# FliT minibinder: the helical face around W42, F60 and R87

## The target and its site

The target is the flagellar protein FliT from *Pseudohongiella nitratireducens*; the sequence below may be one domain of it. FliT proteins are known as chaperones in flagellar assembly.

Target sequence: MSESAKNPEKPAPEPAASIQQQWQLIQQMSQQLHNLTRQKAWDQVAALQKKRELALESFFKNDIPAELAAGIAEDVRVMLEQEQAIRDEVQVHQSSLMKESVHLKKLQQRGRSYLAMSQLKRD

Starting binder, 76 residues: QFQNFSLAFLAAALKIMIKLAGDEDSPEIKKEFQKAYKRYQKARENDDEEEMDKVYQALQKLVDEFLKAAKKKKKK

The predicted pose of the binder on its target:
Amino acid sequence: MSESAKNPEKPAPEPAASIQQQWQLIQQMSQQLHNLTRQKAWDQVAALQKKRELALESFFKNDIPAELAAGIAEDVRVMLEQEQAIRDEVQVHQSSLMKESVHLKKLQQRGRSYLAMSQLKRD
Amino acid sequence: QFQNFSLAFLAAALKIMIKLAGDEDSPEIKKEFQKAYKRYQKARENDDEEEMDKVYQALQKLVDEFLKAAKKKKKK
């Protein structure tokens, strides 16, 4: 018993329950990403997206048991619908940032003009 | 950067489905997921959002086909 733990040259294959638990955590991350997007918590969205990416990379290392395949595929179908809603919210946010960037550029130009006029008056 | 946010899951979903469809049950469907993955890679390289949306919709249809095929296997 303890000798397997002393000398693991190859990790044992993950049992189906462990693989399903990893997958359920990824689904929870996707649901929380949707919730955070609705809250406009963009820094948390970016951080959780990276966390989900790492969890997905770890998940891909498993051999997925055939008995889980249909359930995971159904979950992917649902998650793709969730991701579309996230994409829509992100696009709205990106449009708002683009409009604000143009506005700030105009204010920056006006600020430079006022500075130039200020210096002419001192003469 | 937010513009690649939802595309990360598109790539992951394609990889998952290729892995799930990797066997004797769905060889033609696996090839279709692989084609969609190549379309995704080309669209990503070209920053082609319209093509990305088309790949996304194609993926949704292929997942439905996979699930239908899985149901038919169970009734055997």
């Amino acid at each position: 018993m303890s000798e397997s733990a002393k000398n693991p040259e190859k990790p044992a294959p993950e049992p189906a329950a462990s693989i399903q638990q990893q997958w359920q955590l990824i689904q929870q991350m996707s649901q929380q990403l949707h919730n955070l997007t609705r809250q406009k918590a963009w820094d948390q969205v970016a951080a959780l997206q990276k966390k989900r990416e790492l969890a997905l990379e770890s998940f891909f290392k498993n051999d997925i048991p055939a008995e889980l395949a249909a359930g995971i595929a159904e979950d992917v179908r649902v998650m793709l619908e969730q991701e579309q809603a996230i994409r829509d919210e992100v696009q709205v946010h990106q449009s708002s940032l683009m409009k604000e960037s143009v506005h700030l550029k105009k204010l920056q130009q006006r600020g430079r003009s006022y500075l130039a006029m200020s210096q002419l008056k001192r003469d | 950067q937010f513009q690649n946010f939802s595309l990360a899951f598109l790539a992951a979903a394609l990889k998952i489905m290729i892995k799930l469809a990797g066997d004797e049950d769905s060889p033609e469907i696996k090839k279709e997921f692989q084609k969609a993955y190549k379309r995704y890679q080309k669209a990503r390289e070209n920053d082609d959002e319209e093509e990305m949306d088309k790949v996304y919709q194609a993926l949704q249809k292929l997942v439905d086909e996979f699930l239908k095929a899985a149901k038919k296997k169970k009734k055997k």

The target's site is almost entirely helical. Hydrophobic residues (W23, W42, V45, L56, F60, I72, V76, M79, L80, V90) share it with charged and polar ones (Q49, R52, E53, E74, R77, E83, R87), and I64 sits in a loop. The binder meets it with an N-terminal loop, its first helix and its third helix.

Structures and effects here are all computed: each effect comes from an interface score given by a structure prediction model, and no experiment has confirmed any of them. Each trial was made on the incumbent, the best design up to that point, which at first was the starting binder.

## Around F60 and R87

Trial 1 combined S6D, I16T and Q60V. Binder S6, in the loop, had rested against target R87; I16, on the first helix, against the target's W23 and F60; and Q60, on the third helix, against its L80. With these swaps, binding was predicted to weaken, and the incumbent stayed. D6 formed a salt bridge with target R87 but also sat beside the acidic E83. T16 kept F60 and lost W23, while V60 touched R77 and L80 only lightly. Threonine, smaller and more polar than isoleucine, probably suited the hydrophobic patch less well, though the swaps were not separated.

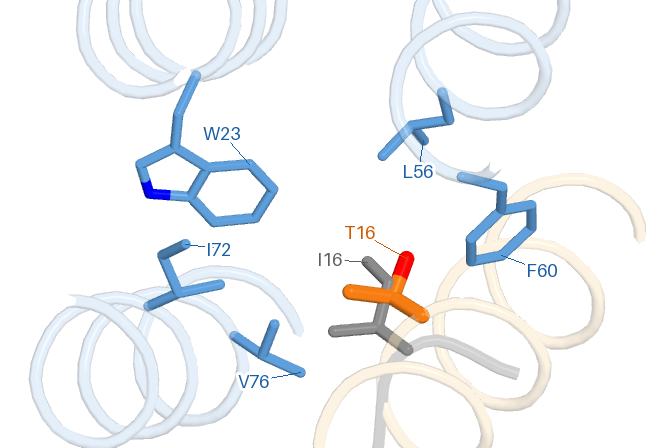
I16T in the binder, with the old side chain gray, the new one orange and target residues W23, F60 and I72 among those in blue. Only one of the repeated predictions is pictured each time, with dashes for its possible hydrogen bonds; some don't hold up in repeat predictions, and the text doesn't count them.

Trial 2 combined I16L, D64E and L67F. I16 had the contacts just described, D64 brushed target R77, and L67, on the third helix, lay against the target's A70, A73 and E74. Predicted affinity following these swaps turned out much lower, so the incumbent stayed. L16 kept W23 and F60 and added I72, and E64 met R77 more fully. F67, however, kept only E74, and binder L20 lost A73. The reduced contact with the target's alanines may have contributed; nothing at L16 explains the drop.

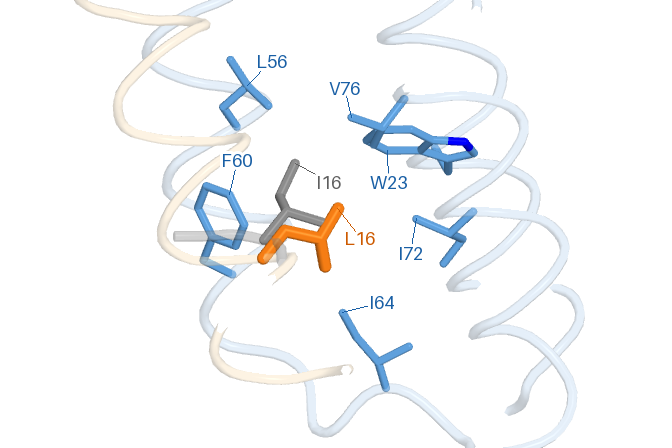
I16L in the binder, near target residues W23, F60, I64 and I72.

Trial 3 combined S6L, F9Y and L20H. S6 had rested against target R87, F9 against R52, M79, L80 and E83, and L20 against I64, A69, I72 and A73. With all three swaps, the binder was predicted to rank far below the incumbent, which was kept. The model could not place this variant reliably, so its contacts cannot be read. Polar histidine in L20's largely hydrophobic surroundings is one possible cause.

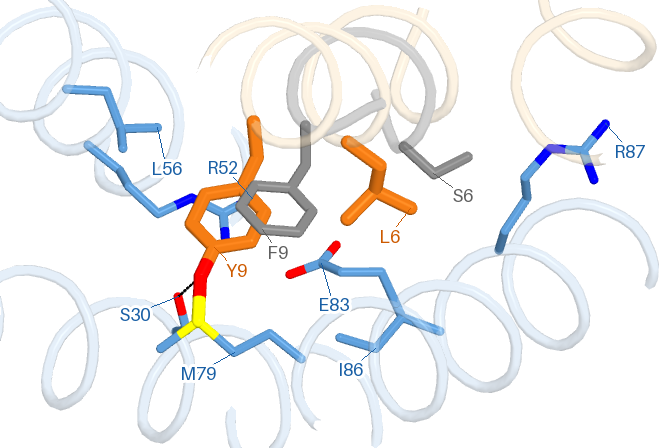
F9Y and S6L in the binder, near target residues R52, M79, E83 and R87.

## The loop beside Q49

Trial 4 combined F5Y, K19V and Y56F. Binder F5 had touched the target's L33, V45, Q49 and I86, with a hydrogen bond from its own backbone to Q49. K19's side chain had hydrogen-bonded to the backbone of F60 and N62 and lain against I64; Y56's had hydrogen-bonded to the backbone of L80 and lain against it. Per the model, the trio probably did not alter affinity for the target, and the incumbent stayed. Y5 moved to Q49, K50 and E53, V19 only grazed I64, and F56 covered L80, E83, Q84 and R87. Binder S6 gained a hydrogen bond to E83, and A12 reached F60. The new contacts may have offset the lost hydrogen bonds.

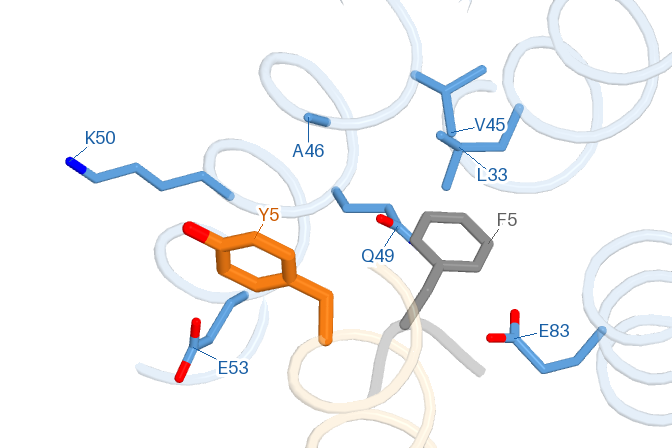
F5Y in the binder, near target residues V45, Q49, K50 and E53.

Trial 5 combined F5L, A8Y and L67H. F5 and L67 still had their original contacts, and A8 had skimmed target Q49. With these swaps, predicted binding weakened, and the incumbent stayed. L5 held L33, Q49 and I86 but lost V45. Y8 lay against E53, and H67 touched E74 and R77 without the two alanines. Elsewhere, A12 gained F60 and Y56 gained E83. Histidine is more polar than leucine and perhaps suited the alanine surface less, but the three effects were not isolated.

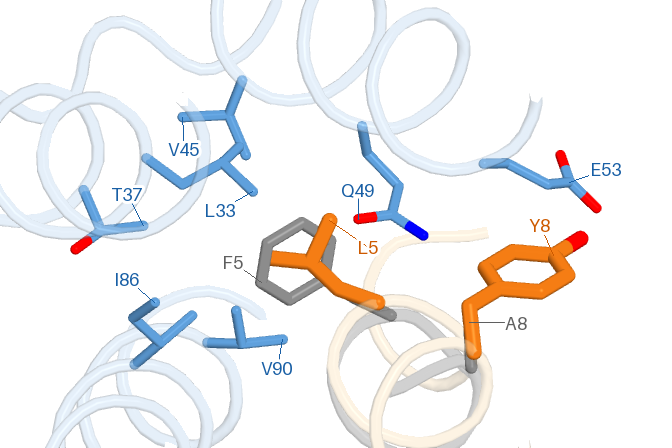
F5L and A8Y in the binder, near target residues L33, V45, Q49 and E53.

Trial 6 combined F2L, F9A and L20F. Binder F2 had covered the target's W42, V90, H93 and Q94; F9 had touched R52, M79, L80 and E83; and L20 had met I64, A69, I72 and A73. Predicted affinity after the swaps was far lower, and the incumbent stayed. L2 kept W42 and V90 and gained A46, and F20 kept all but A73. A9 made only faint contacts, while F5 lost L33, V45 and its backbone hydrogen bond. New contacts from S6 to E83 and from Y56 to E83 and R87 did not make up for this. Alanine was probably too small to replace F9's broad hydrophobic contact.

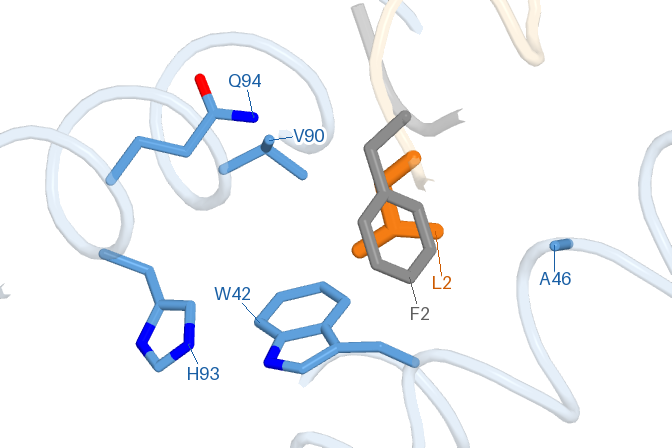
F2L in the binder, near target residues W42, A46, V90 and H93.

## The first helix along L56, F60 and A73

Trial 7 combined A12E, K19R and V63S. Binder A12 had sat on target L56, K19 had bonded to the backbone of F60 and N62 and touched I64, and V63, on the third helix, had lain against R77. The resulting binder was predicted to rank far below the incumbent, which stayed. E12 touched L56 and F60, R19 kept both hydrogen bonds but exchanged I64 for F60, and S63 stayed by R77. Binder E49 gained hydrogen bonds to target R87 and Q91, and M52 met R87, but Y56 lost its bond to the backbone of L80. A likely problem was E12's charge against hydrophobic L56 and F60.

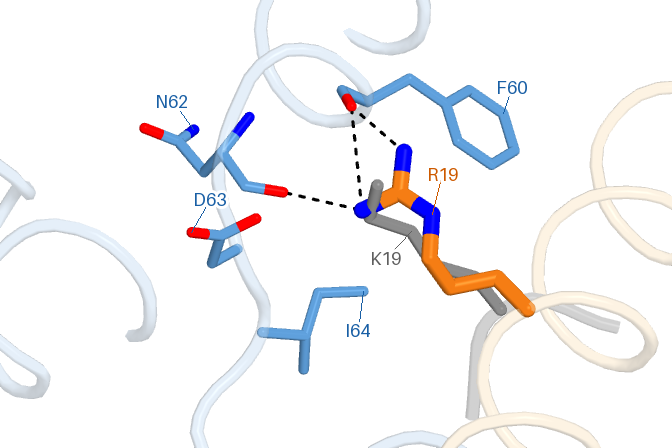
K19R in the binder, near target residues F60, N62 and I64.

Trial 8 combined I16M, K19M and L67W. I16 had touched target W23 and F60, K19 had made its two hydrogen bonds and met I64, and L67 had lain against A70, A73 and E74. Per the model, these swaps probably lowered affinity for the target by a large margin; the incumbent stayed. M16 kept its contacts and added I72, M19 kept only I64, and W67 shifted to E74 and R77. A12 gained F60 and Y56 gained R87. K19's lost hydrogen bonds are a weak explanation, since trial 4 lost them too without a predicted cost. Tryptophan's bulk may have fitted poorly beside the alanines.

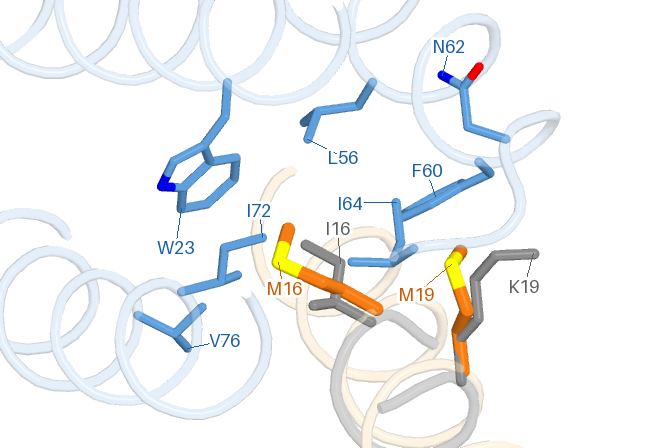
I16M and K19M in the binder, near target residues W23, F60, I64 and I72.

Trial 9 combined F5N and M17Y. F5 had met L33, V45, Q49 and I86 on the target, with its backbone bonded to Q49; M17 had lain against A73 and V76. With this pair, binding was predicted to weaken sharply, and the incumbent stayed. N5 kept only Q49. Y17 held both of its neighbors and added a side-chain hydrogen bond to the backbone of A73, while Q60 lost L80. Asparagine is polar and lacks the hydrophobic surface of phenylalanine, which probably hurt.

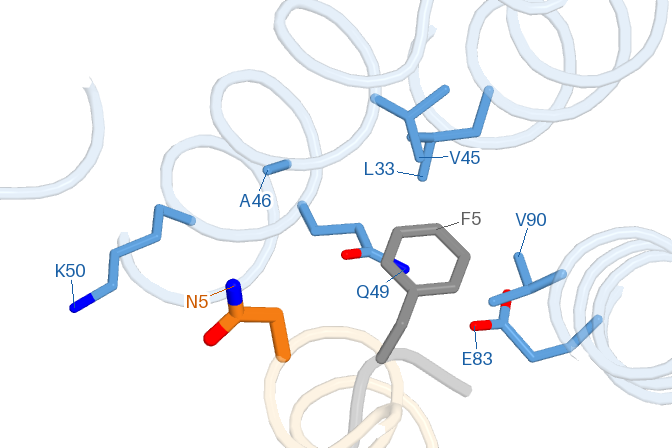
F5N in the binder, near target residues L33, V45, Q49 and V90.

## The loop and the third helix

Trial 10 combined F5L and K19R, at positions whose contacts were still those of the starting design. Predicted affinity following the pair turned out essentially unchanged, and the incumbent stayed. L5 only skimmed target Q49. R19 kept the hydrogen bonds to the backbone of F60 and N62 and touched both F60 and I64. Binder Y56 also gained E83 and R87. Those gains may have balanced the loss at L5, with arginine preserving lysine's positive charge.

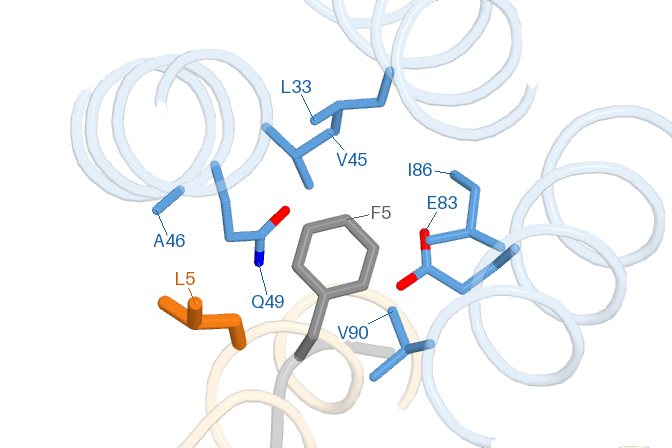
F5L in the binder, near target residues L33, V45, Q49 and I86.

Trial 11 combined F2Q, S6T and L67F. F2 had covered target W42, V90, H93 and Q94, S6 had rested against R87, and L67 had met A70, A73 and E74. With the three swaps, the binder was predicted to rank well below the incumbent, which stayed. Q2 found no lasting contact, T6 came only lightly near Q49, and F67 kept E74 alone. F5 lost L33 and Y56 lost its hydrogen bond, although Y56 gained E83 and R87 and A12 gained F60. Polar glutamine was probably a poor match for W42 and V90.

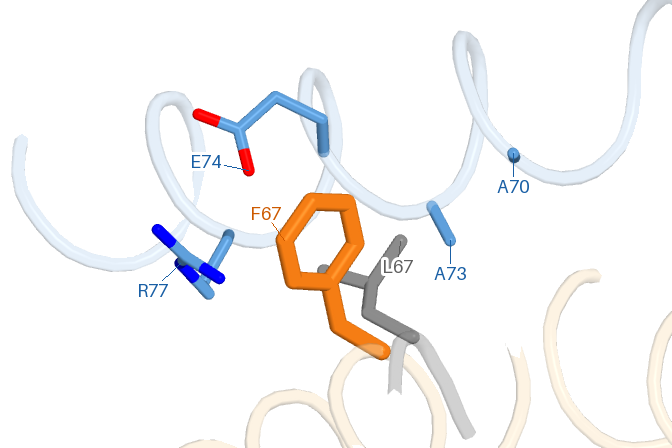
L67F in the binder, near target residues A70, A73, E74 and R77.

Trial 12 combined A12I, D53S and L67E. A12 had sat on target L56, D53 had held a salt bridge with R87, and L67 had met A70, A73 and E74. Per the model, the trio probably lowered affinity for the target greatly, and the incumbent stayed. I12 kept L56, S53 touched nothing steadily, and E67 gave up its earlier contacts for a salt bridge with R77. Y56 gained E83, but F5 lost its backbone bond to Q49. Uncharged serine could not replace the D53 salt bridge, a plausible part of the loss.

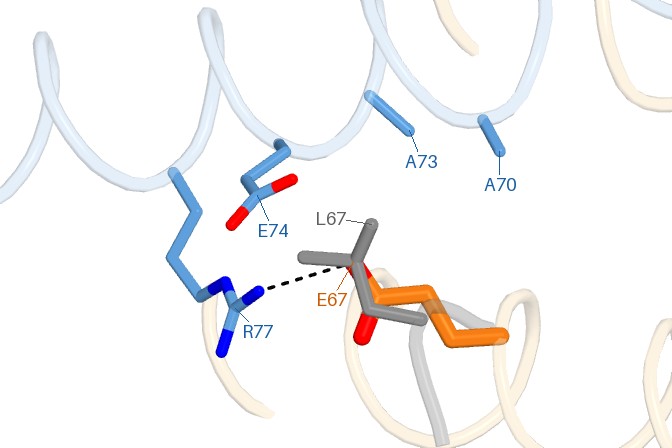
L67E in the binder, near target residues A70, A73, E74 and R77.

## The surface of L56, M79 and L80

Trial 13 combined F9I, L20F and F66N. F9 had spanned target R52, M79, L80 and E83, L20 had met I64, A69, I72 and A73, and F66, on the third helix, had lain against A73. With these swaps, predicted binding weakened greatly, and the incumbent stayed. The model gave no dependable placement, so no new contacts can be described. Replacing aromatic F66 with polar asparagine is one candidate cause, but the trial cannot single it out.

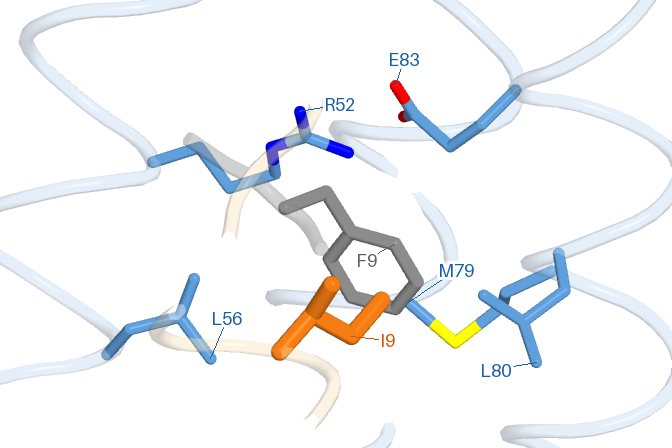
F9I in the binder, laid onto the earlier design's pose, near target residues R52, L56, M79 and L80.

Trial 14 combined K19Q, L59R and V63A. K19 had bonded to the backbone of F60 and N62 on the target, L59 had lain against L80, and V63 against R77. Predicted affinity following the swaps was much lower, and the incumbent stayed. Again the modelled placement was too uncertain to read. Charged arginine in place of leucine beside hydrophobic L80 may have been unfavorable.

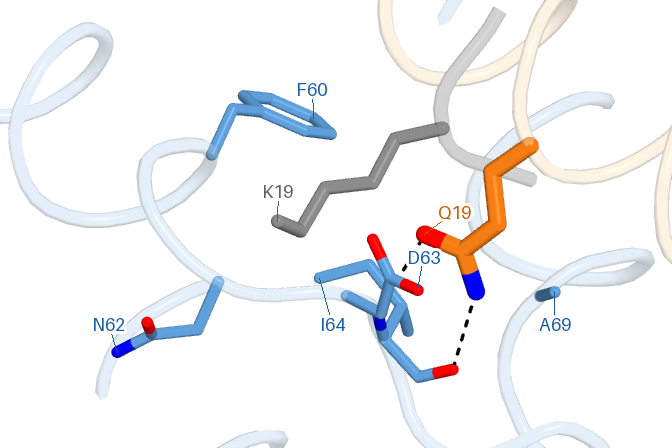
K19Q in the binder, near target residues F60, N62 and I64.

Trial 15 combined F2M, F9L and Y56F. F2 had covered target W42, V90, H93 and Q94, F9 had met R52, M79, L80 and E83, and Y56 had bonded to the backbone of L80. The variant was predicted to rank alongside the incumbent, which was kept. M2 only brushed Q94, L9 kept everything but L80, and F56 touched L80, E83 and Q84. All three new side chains were hydrophobic, which may be why the change was tolerated.

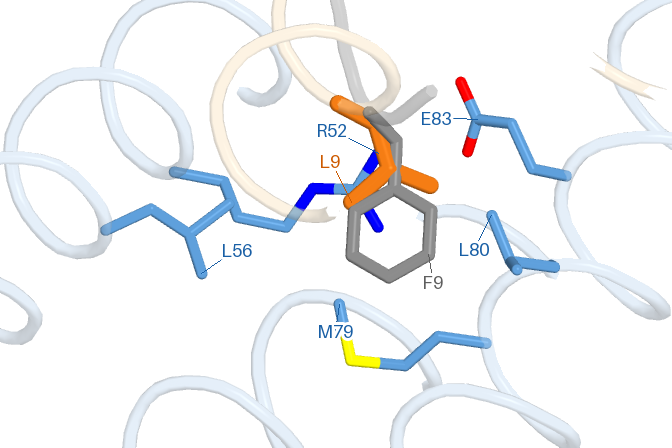
F9L in the binder, near target residues R52, L56, M79 and L80.

Trial 16 combined F9Y and Q60L. F9 had its usual four target contacts, and Q60 had lain against L80. Per the model, the pair probably lowered affinity for the target, and the incumbent stayed. Yet Y9 kept all four contacts, L60 kept L80, and binder F66 gained A69. The contacts do not explain this result.

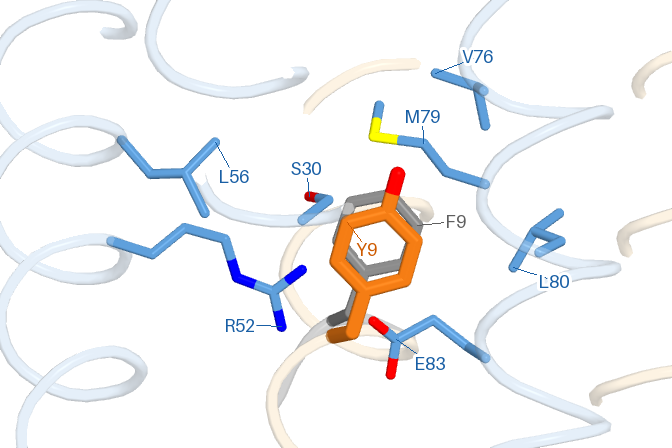
F9Y in the binder, near target residues R52, M79, L80 and E83.

## The loop between W42 and E53

Trial 17 combined F2M and F5Y. F2 had covered target W42, V90, H93 and Q94, and F5 had met L33, V45, Q49 and I86 with a backbone bond to Q49. With this pair, binding was predicted to improve, and the design became the incumbent. M2 now touched W42, V45, A46, Q49 and V90, with its own backbone bonded to Q49, while Y5 met Q49, K50 and E53. S6 gained a hydrogen bond to E83, Y56 gained contact with E83, and F9 exchanged L80 for L56. Tyrosine, aromatic but more polar than phenylalanine, probably suited Y5's polar neighbors.

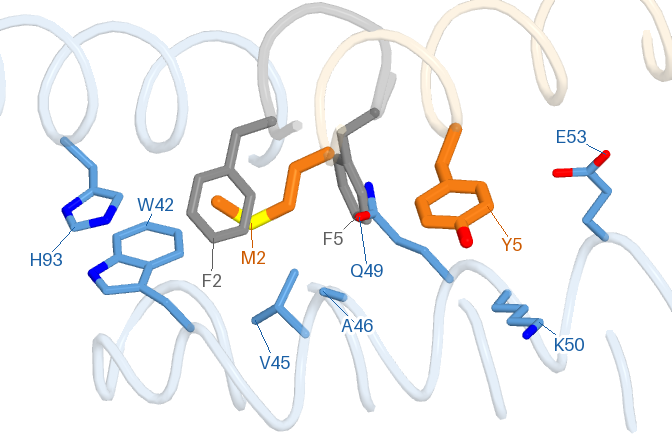
F2M and F5Y in the binder, near target residues W42, A46, Q49 and E53.

## The first helix at I64 and I72

Trial 18 combined A12G, I16L and Y56V. In the new incumbent, A12 sat on target L56, I16 on W23 and F59, and Y56 on L80, E83 and R87. Predicted affinity following the swaps turned out higher, and this design became the incumbent. The binder settled in a shifted position: L16 met I64 and I72, G12 only grazed F60, and V56 touched Q84. Binder Q3 gained a backbone hydrogen bond to Q49, N4 reached R87, and Y5 exchanged Q49 for E83, while M2 lost its contact and bond with Q49. Smaller side chains at 12 and 56 may have allowed the shift, but the gain cannot be assigned to any one swap.

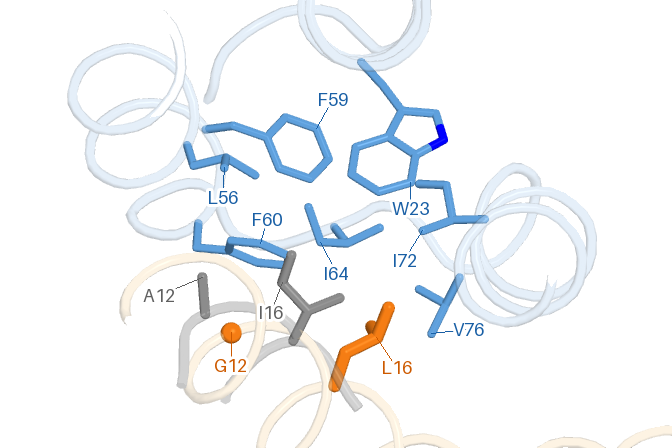
I16L and A12G in the binder, near target residues W23, F60, I64 and I72.

## The third helix at A73 and R77

Trial 19 combined L7I, L20V and L67W. Binder L7 had bonded through its backbone to target E53, L20 had lain against A69, and L67 had met A73, E74 and R77. With these swaps, the binder was predicted to rank far below the incumbent, which stayed. The binder shifted again. I7 lost its steady contact, V20 kept A69, and W67 kept A73 and R77 but not E74. L16 gained A69, but N4 lost R87, Y5 lost Q84, and S6 lost its backbone bond to E83. The lost hydrogen bonds fit the predicted drop, without showing which swap caused it.

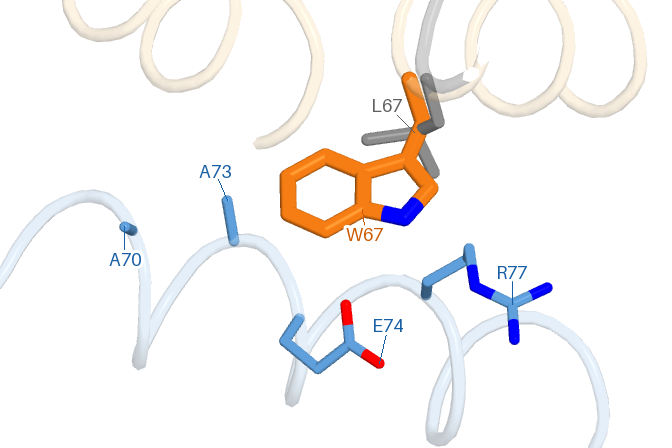
L67W in the binder, with the old binder laid onto the new pose, near target residues A73, E74 and R77.

## The final design

The design from trial 18 finished as the overall best, carrying F2M, F5Y, A12G, I16L and Y56V. It was predicted to bind far better than the starting binder, with a confidently modelled interface.

Final binder: QMQNYSLAFLAGALKLMIKLAGDEDSPEIKKEFQKAYKRYQKARENDDEEEMDKVVQALQKLVDEFLKAAKKKKKK

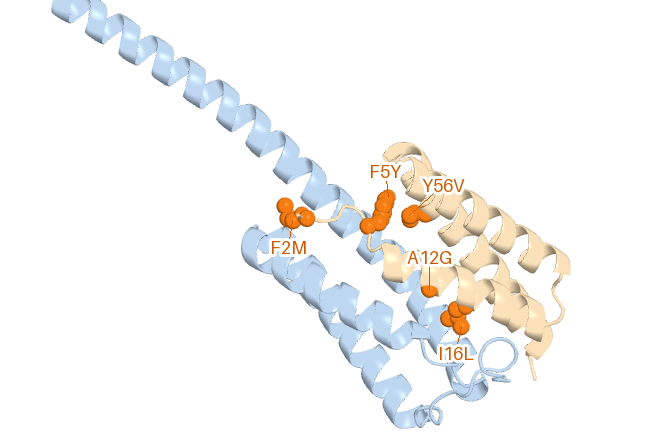
The whole final complex, with the target pale blue, the binder pale orange and the side chains that differ from the start as orange spheres.

## What this target wants from a binder

The predictions favor a loop that joins hydrophobic contact to hydrogen bonding. At position 2, methionine covered target W42, V45, A46 and V90 in the final design; glutamine appeared only in a much weaker combination. At position 5, tyrosine ended beside E83, Q84 and R87. Phenylalanine and leucine were also workable there, while asparagine came with a large predicted loss. Backbone hydrogen bonds from Q3 to Q49, S6 to E83, and L7 and A8 to E53 completed this edge.

On the first helix, the predictions favor a large hydrophobic residue at 9, facing L56, V76, M79 and L80. Phenylalanine was kept and leucine was tolerated once, whereas alanine looked too small. Leucine at 16 suited I64 and I72 in the final pose, though the same residue had also appeared in a losing combination. Glycine at 12 belonged to the best design, and glutamate or isoleucine there came with large losses. Position 19 looked more forgiving, since valine and arginine each appeared in a neutral trial.

On the third helix, D53 is worth keeping for its salt bridge with R87, as are L59 against L80 and L67 against A73, E74 and R77. Every replacement tried at 67 (phenylalanine, histidine, tryptophan, glutamate) came with a predicted loss, always alongside other swaps. Position 56 accepted phenylalanine and later valine.

The main things to avoid, on these predictions, are polar or charged side chains facing the hydrophobic patches and the loss of the hydrogen bonds to Q49, E53 and E83. Since every trial combined swaps, these are leads to test one at a time, not settled rules.